# Fitting an antibody to archaeal Rpo11

A lone tryptophan sits near the end of a helix in our target, Rpo11, a subunit of archaeal DNA-directed RNA polymerase. Beside it runs an acidic loop, with a patch of lysines nearby. Here we compare variants of an antibody Fv modelled against this surface.

Target sequence: MEIKVLENEKNRLRFEIVGGSHTLANMITKELWNEGDVTVSGYNLMHPQTQNIVILLETTKKDPKKVLLETLSSIKKKNTEFKTQFAKAMK

Starting antibody: VH: QITLKESGPTLVKPTQTLTLTCTVSGFSLTGYFVHWIRQPPGKALEWLGVILYNGRKKYNAAFMSRLTITKDNSKNQVVLTMNNMDPVDTATYYCARLNGGPTDEWYWGQGTLVTVSS VL: DIQMTQSPSSLSASVGDRVTITCKASQDIYDTLAWYQQKPGKAPKLLIEDVSSRATGVPDRFSGSGYGTDFTFTISSLQPEDIATYFCQQLKYNPWTFGQGTKLEIK

Co-folded model of the target and the binder:
Amino acid sequence: MEIKVLENEKNRLRFEIVGGSHTLANMITKELWNEGDVTVSGYNLMHPQTQNIVILLETTKKDPKKVLLETLSSIKKKNTEFKTQFAKAMK
Amino acid sequence: QITLKESGPTLVKPTQTLTLTCTVSGFSLTGYFVHWIRQPPGKALEWLGVILYNGRKKYNAAFMSRLTITKDNSKNQVVLTMNNMDPVDTATYYCARLNGGPTDEWYWGQGTLVTVSS
Amino acid sequence: DIQMTQSPSSLSASVGDRVTITCKASQDIYDTLAWYQQKPGKAPKLLIEDVSSRATGVPDRFSGSGYGTDFTFTISSLQPEDIATYFCQQLKYNPWTFGQGTKLEIK
């Protein structure tokens, strides 16, 4: 997996995930849309054969890079909670 | 001078559709968001949704099935439509411009009380 | 949805007292929290945004602090005109949610 930054502006971030997937892109963009400051969150498949995904993120006030990193942290916390609850249920 | 003012009926019967109009002045709807927020008597504020400057919308999932927010940029109007009103929907309804930024001021309308009763 | 739990629900204090109200979020909201003052029959008035940034025209006796899930609002020296209900709001995630409020009275 490789990240290529295509646009990096005050309120706009566009980047490519080389070797990404629709599943990963959908999870990230849906979680971003839940952010109160996010006005655009979407992805496109640019290279179907190599699964290169481009994500576009726009905000009104907050730095898009900060918002993205916070969103990734939120996804990680949700995954950790699921792991914990599943382990508890198997006891 | 930036203002927002809610207008519409103050009494609605159960099952009817509520339509409220927010008329804005002093700013363009093409550059700002407008939120709808309500406050049941003696209770916490509830966020209903927002219409963005580009016309996209975000709704509170609790109301999503019966809530529509639209706007007309040329008339400076944002419209809330809520179907199937129930007595629990009795509240003061506010429209507000709540933009981020340390220097931006947030503006609330004065609110309009909507009572839902038979 | 993110629960915002305020404490206390009501508070009685004397003029000149230091008043402290807390707000706890059920999930990490980072620094995306606001404090409001609301007087009866009036729209909410923004006092503090982004945890600690006072809105224009708000006296410096009003302050806020915190990060993540635990937040504090302070009036350093209570004045007679501060009789109101105070509440927090998280703006990190939709739906935006509000605390139930703290009714402040003067003895």

All the structures and outcomes below are computed predictions, and none has been checked at the bench. HC and LC mark the antibody's heavy and light chains, each numbered sequentially, and residues with no chain label belong to the target.

At the start, the heavy chain covers W33, T39 and T60, with HC K58 hydrogen-bonding to the backbone of W33, E35 and V38. The light chain's CDR-L3 loop lies along N34, E35 and G36, while its acidic residues elsewhere pair with K61, K66 and K77.

Mutant 1. Grafting HC K58Y + HC G100Q onto the starting design loosens its predicted grip. Tyrosine removes the CDR-H2 amine that bonds to the target's backbone, and glutamine adds bulk at a CDR-H3 position that had no steady contact. The mutant cannot be placed reliably on the target, so its new contacts are unknown.

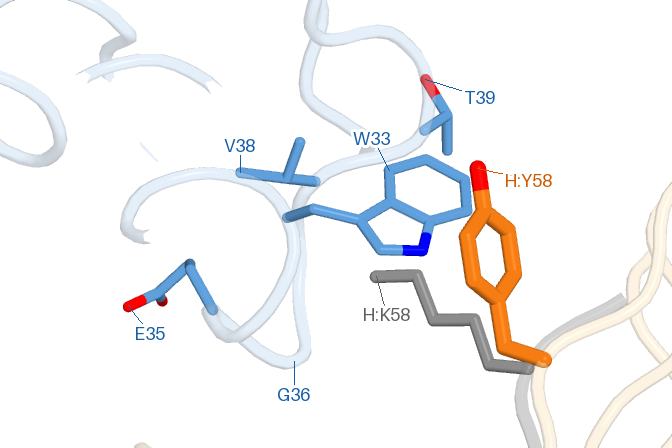
HC K58Y overlaid on the earlier pose near W33, E35 and V38, with the old side chain gray, the new one orange and target residues blue. Here and below, any dashes link polar atoms that lie close in one sampled model; the text follows the consensus of the predictions, so the two can differ.

Mutant 2. HC K58R + LC K92Y: a worse binder, by prediction. In CDR-L3, LC K92 forms salt bridges with E35 and E70, which a neutral tyrosine cannot do. Arginine keeps the charge at HC 58 but changes its shape. With no trustworthy pose, either mutation could be responsible.

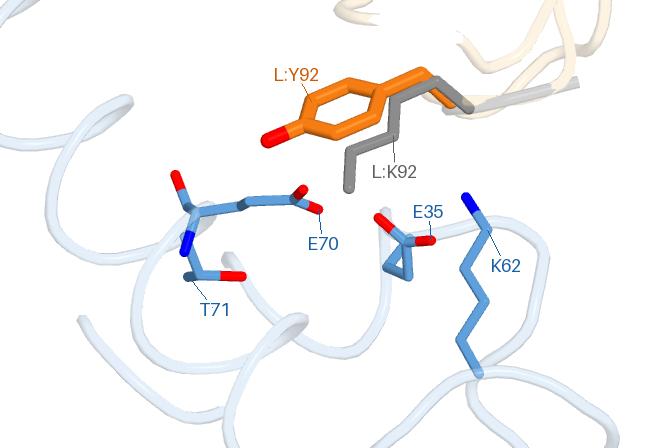
LC K92Y overlaid on the earlier pose, beside E35, K62 and E70.

Mutant 3. HC K58M + LC D28Y is expected to leave the antibody binding less tightly. Methionine resembles lysine's stalk but lacks its hydrogen-bonding tip, and the CDR-L1 tyrosine gives up a salt bridge to K77. Both losses plausibly matter, though no clear binding position emerges.

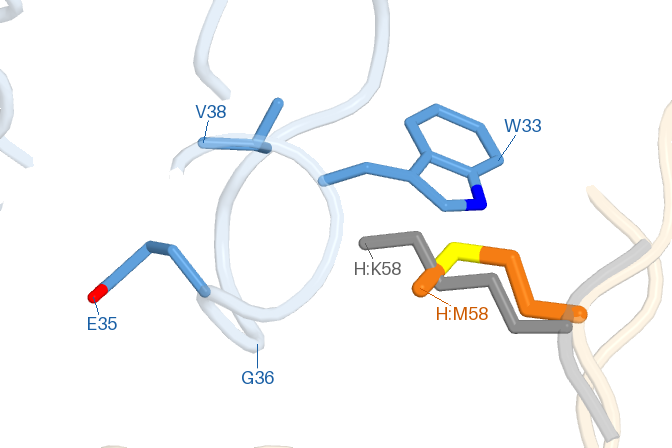
HC K58M overlaid on the earlier pose, near W33, E35 and V38.

Mutant 4. The antibody with HC F33H is predicted to outbind the starting design by a wide margin. In CDR-H1, phenylalanine rested against T39 and T60, whereas histidine hydrogen-bonds to T60. HC Y53 also gains a hydrogen bond to E58. A smaller, polar ring seems to suit these threonines, and this becomes the best design so far.

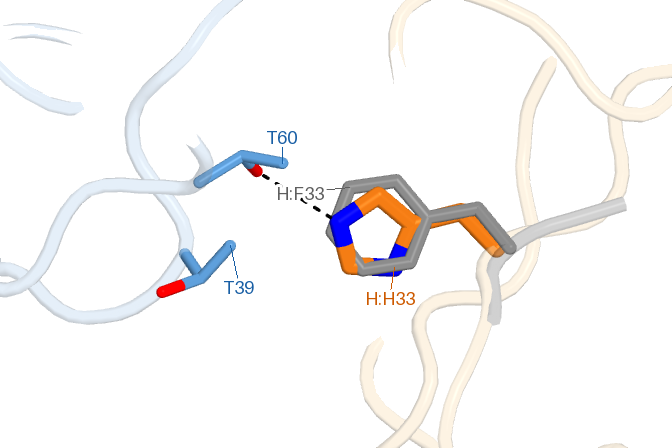
HC F33H beside T39 and T60.

Mutant 5. Adding HC K58R + LC Y93K to that design greatly loosens its modelled grip. Arginine replaces the backbone-binding lysine, while the light chain loses a ring that lay against N34 and E35. The resulting pose is too uncertain to show what either new side chain does.

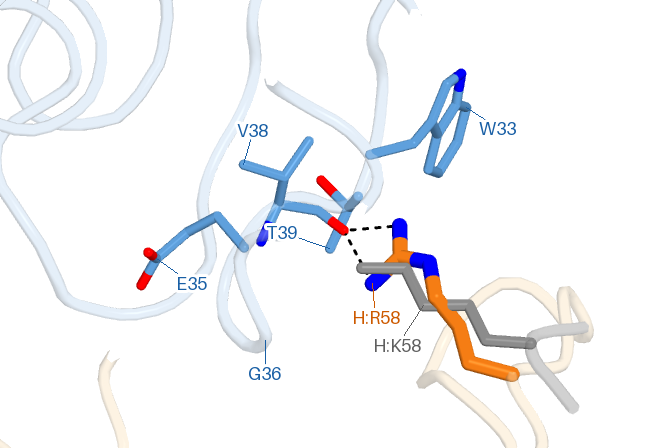
HC K58R near W33, E35 and V38.

Mutant 6. LC K92M: a far worse binder in the model. The lysine bridged E35 and E70, though it also sat close to the like-charged K62. No dependable pose emerges with methionine, but this lone mutation suggests that pairing with the glutamates is worth much more than relieving that repulsion.

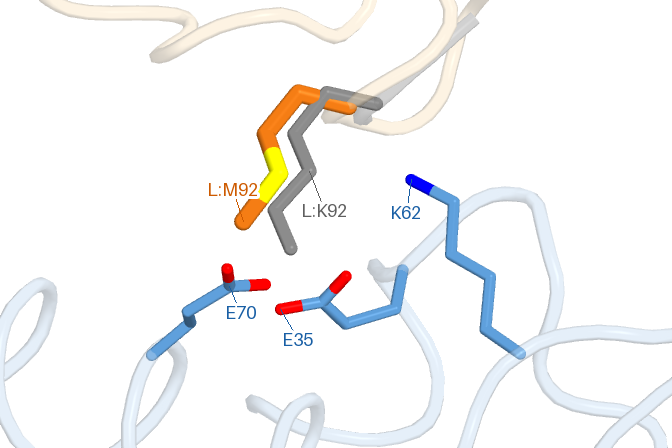
LC K92M overlaid on the earlier pose, among E35, K62 and E70.

Mutant 7. HC K58R + LC K92Y, now alongside HC H33, is predicted to leave the antibody binding far less tightly. Again the charge facing E35 and E70 goes, the backbone-binding tip changes, and the complex is poorly defined. The histidine apparently cannot compensate.

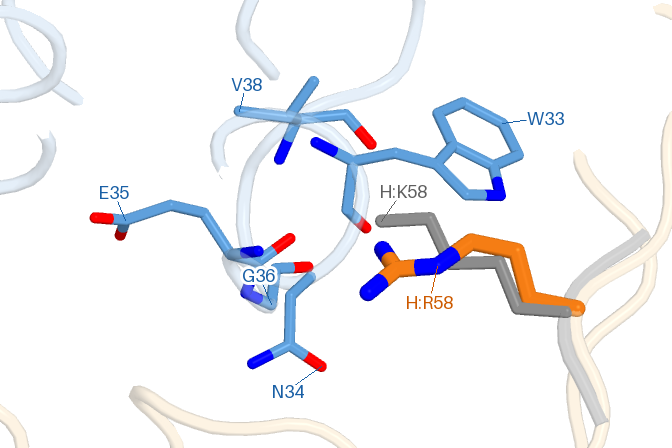
HC K58R overlaid on the earlier pose, beside W33, N34, E35 and V38.

Mutant 8. The antibody with LC Y93R + LC N94A falls far below the best design so far in predicted binding. The tyrosine leaned on N34 and E35, and the asparagine bonded to the backbone of W33 and N34. Changing both may unsettle CDR-L3, but there is no reliable structure to confirm it.

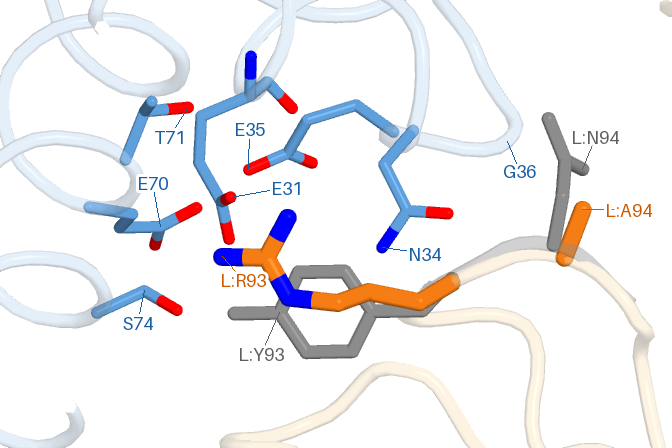
LC Y93R + LC N94A overlaid on the earlier pose, near E31, N34 and E35.

Mutant 9. Grafting HC Y53K + HC P102E + LC T32Y onto the best design so far improves its computed grip. HC K53 gives up the tyrosine's contacts with T39 and E58, while HC E102 trades proline's packing against K61 for a salt bridge to K10. LC Y32 loses threonine's hydrogen bond to K62 but still lies against it, and reaches E70 to pack and hydrogen-bond. Elsewhere, HC H33 settles against T60, HC N99 bonds to D37 and LC D50 pairs with K62. All three mutations carry forward, their separate shares unknown.

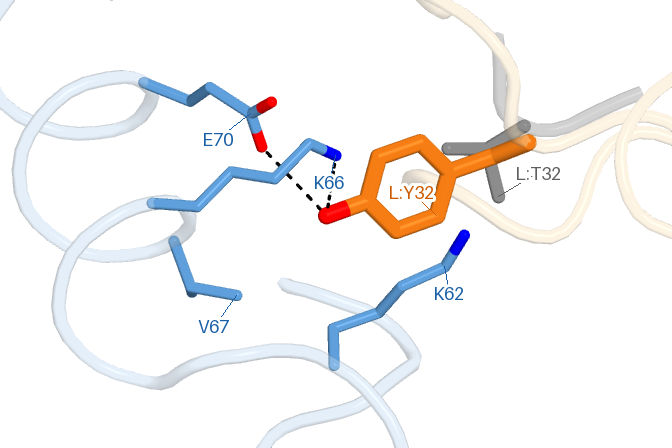
LC T32Y beside K62, K66, V67 and E70.

Mutant 10. LC Y32L: a weaker predicted binder. Leucine still touches K62 but loses E70. The contacts of HC N99 with D37 and LC D31 with K66 also go, as does HC H33's packing against T60. Tyrosine's reach and hydroxyl appear to offer more than hydrophobic bulk alone.

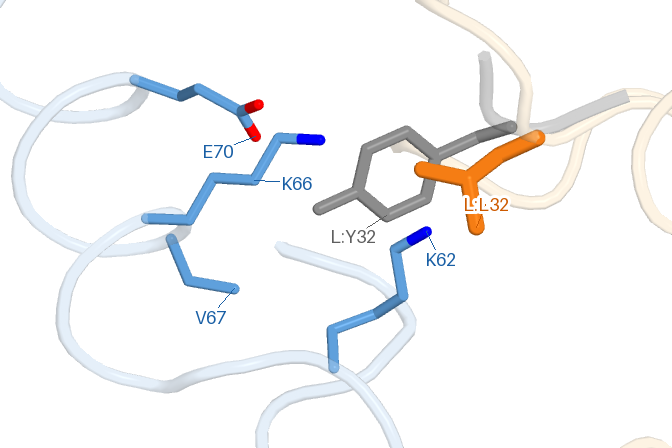
LC Y32L beside K62, K66, V67 and E70.

Mutant 11. HC H33Y probably leaves the antibody binding less tightly, according to the model. Tyrosine sits against T39 and T60 as phenylalanine did, without histidine's hydrogen bond, and HC N54 loses its bond to the T39 backbone. Both larger rings trail histidine, which suggests that the placement of the polar atom matters.

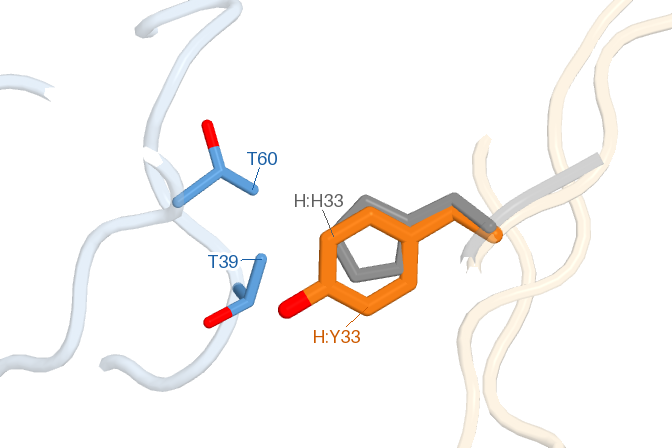
HC H33Y beside T39 and T60.

Mutant 12. The antibody with HC K58G + HC G100L is predicted to underperform the best design so far badly. Leucine packs against T60, which glycine only grazed, but HC 58 loses its hold on W33, E35 and V38. The hydrogen bonds from HC N54 and HC N99 vanish too. The missing lysine is the likelier cause, although it is not tested alone.

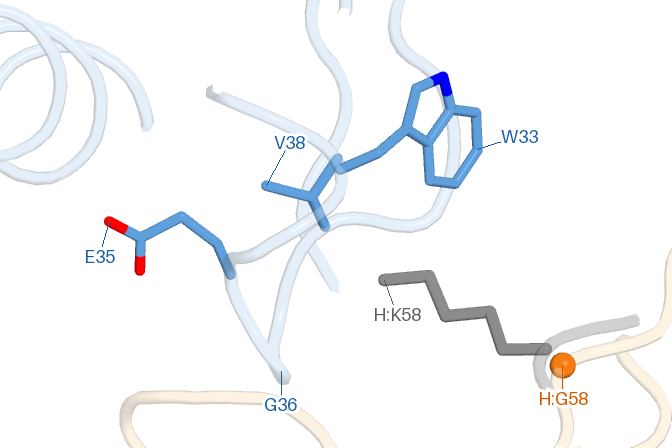
HC K58G near W33, E35, G36 and V38.

Mutant 13. Introducing LC L91H loosens the predicted grip. This CDR-L3 leucine only brushes G36 and D37, and histidine does the same while also skimming K62. HC N99 loses its bond to D37, so the cost may be indirect. The local contacts explain little.

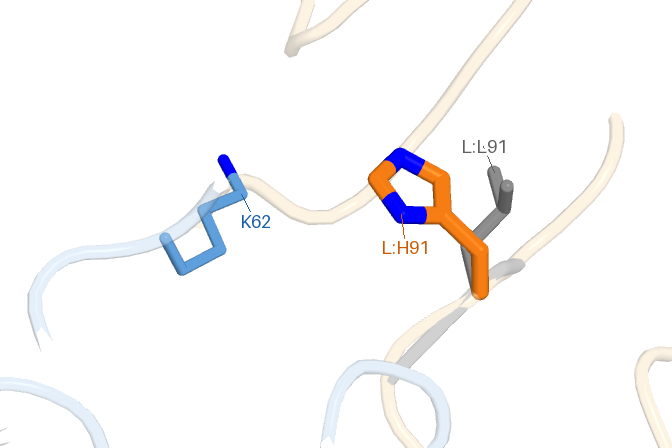
LC L91H beside K62.

Mutant 14. HC R56N + LC Y32W + LC N94D: a much worse binder, as computed. The mutations remove the arginine lying against W33, take away the hydroxyl facing E70, and put a negative charge near the acidic loop. Each could hurt, but the model finds no convincing arrangement to inspect.

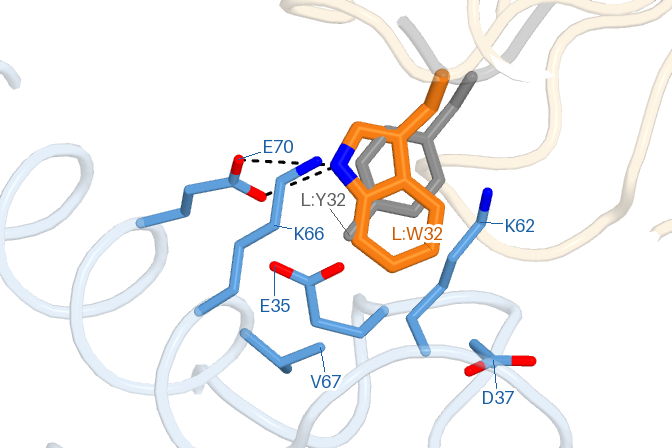
LC Y32W near K62, K66 and E70.

Mutant 15. HC L52Q is expected to leave the antibody holding on less tightly. Glutamine packs against T39 as leucine did, yet HC N54 loses the T39 backbone and HC R56 slips off W33. Leucine may help hold CDR-H2 in a shape that serves those neighbours.

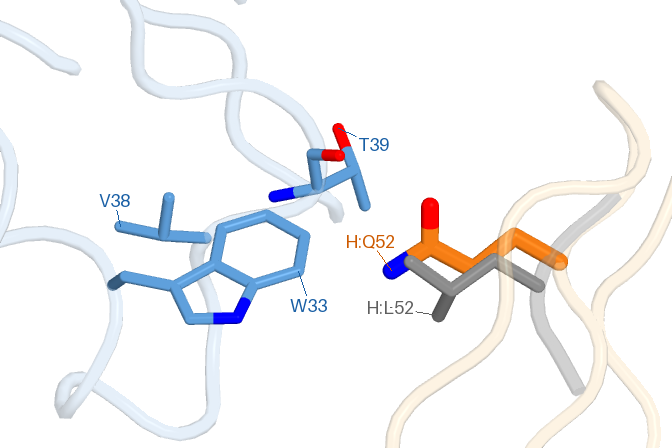
HC L52Q near W33, V38 and T39.

Mutant 16. The antibody with LC D31E + LC Y93K is predicted to outbind the best design so far. LC E31 keeps aspartate's salt bridges to K62 and K66, although it approaches the like-charged E70. LC Y93 was by now making only glancing contact. Lysine instead forms salt bridges with the target's E31 and E35, lies along N34 and E35, and hydrogen-bonds to S74. That looks like the main gain, though the pair is not separated, and both carry forward. LC Y93K also appeared in mutant 5, whose decline may therefore reflect HC K58R or the different background.

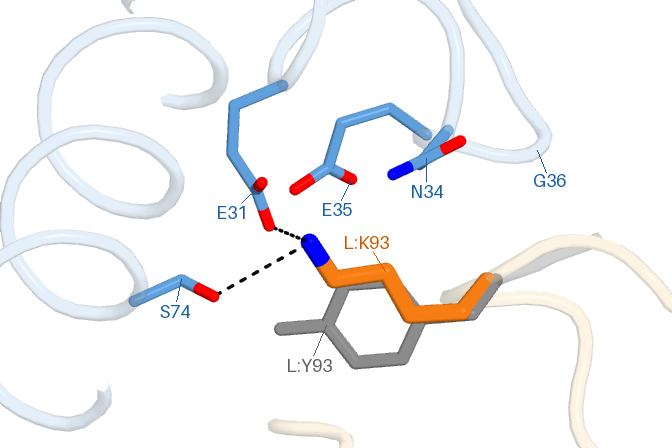
LC Y93K among the target's E31, N34, E35 and S74.

Mutant 17. Grafting HC L52F + HC K58R + LC Y32N onto that design sharply loosens its modelled grip. Phenylalanine still meets T39. Arginine holds W33 but misses the E35 and V38 backbone, suggesting that charge alone cannot replace lysine's fit. The short asparagine loses K66 and E70 and hardly reaches K62. HC N54's hydrogen bond and some packing by LC K92 and LC K93 also disappear.

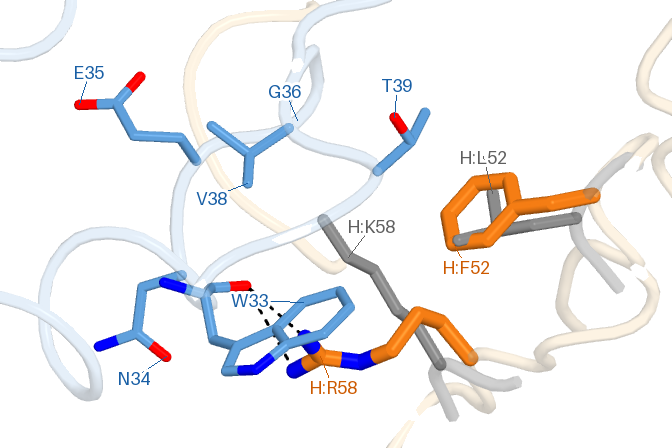
HC K58R + HC L52F near W33, E35, V38 and T39.

Mutant 18. HC R56N + LC L91G + LC N94A: a far weaker binder, by prediction. HC N56 no longer reaches W33, while LC G91 stays in faint contact with the loop and LC A94 keeps the main-chain bond to N34. HC N99 trades its D37 bond for packing against T60, HC N54 loses T39, and LC K92 stops packing against E70. The smaller side chains may leave their loops less well supported.

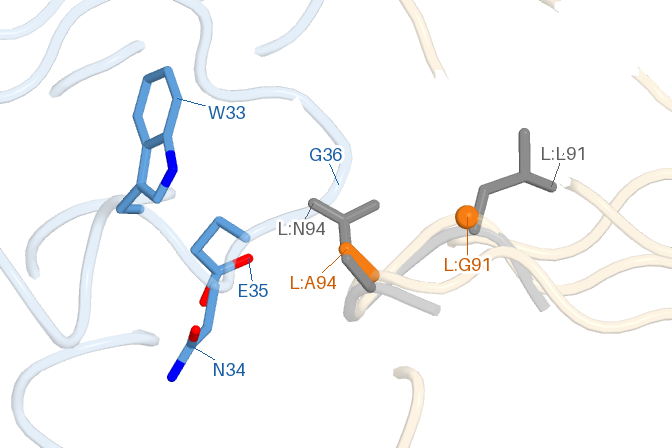
LC N94A + LC L91G near W33, N34, E35 and G36.

The best design overall is mutant 16, predicted to bind far better than the start, with a confidently modelled interface. It carries HC F33H + HC Y53K + HC P102E + LC D31E + LC T32Y + LC Y93K.

Final antibody: VH: QITLKESGPTLVKPTQTLTLTCTVSGFSLTGYHVHWIRQPPGKALEWLGVILKNGRKKYNAAFMSRLTITKDNSKNQVVLTMNNMDPVDTATYYCARLNGGETDEWYWGQGTLVTVSS VL: DIQMTQSPSSLSASVGDRVTITCKASQDIYEYLAWYQQKPGKAPKLLIEDVSSRATGVPDRFSGSGYGTDFTFTISSLQPEDIATYFCQQLKKNPWTFGQGTKLEIK

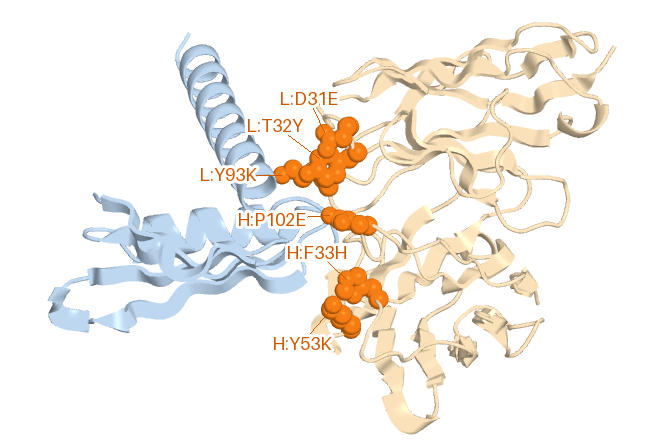
The whole final complex, with the target pale blue, the antibody pale orange and side chains that differ from the start as orange spheres.

What does Rpo11 want from a binder? Around its tryptophan and acidic loop, the predictions favor lysines: HC K58 for the backbone of W33, E35 and V38, LC K92 between E35 and E70, and LC K93 toward the target's E31 and E35. Opposite the target's own lysines they favor acids, with LC E31, LC E49 and LC D50 facing the K61, K62 and K66 patch, and HC E102 reaching K10.

They also favor rings that can place a hydrogen bond, namely histidine at HC 33 for T60 and tyrosine at LC 32 for K66 and E70. HC L52 against T39 and HC R56 against W33 supply supporting packing.

The changes to avoid, on this evidence, are a neutral residue at LC 92, a larger ring at HC 33, a shorter side chain at LC 32, and polar replacements for HC L52 or LC L91. HC K58 and LC N94 also look best left alone, since every mutant that alters either has weaker predicted binding, although each of those carries other mutations too.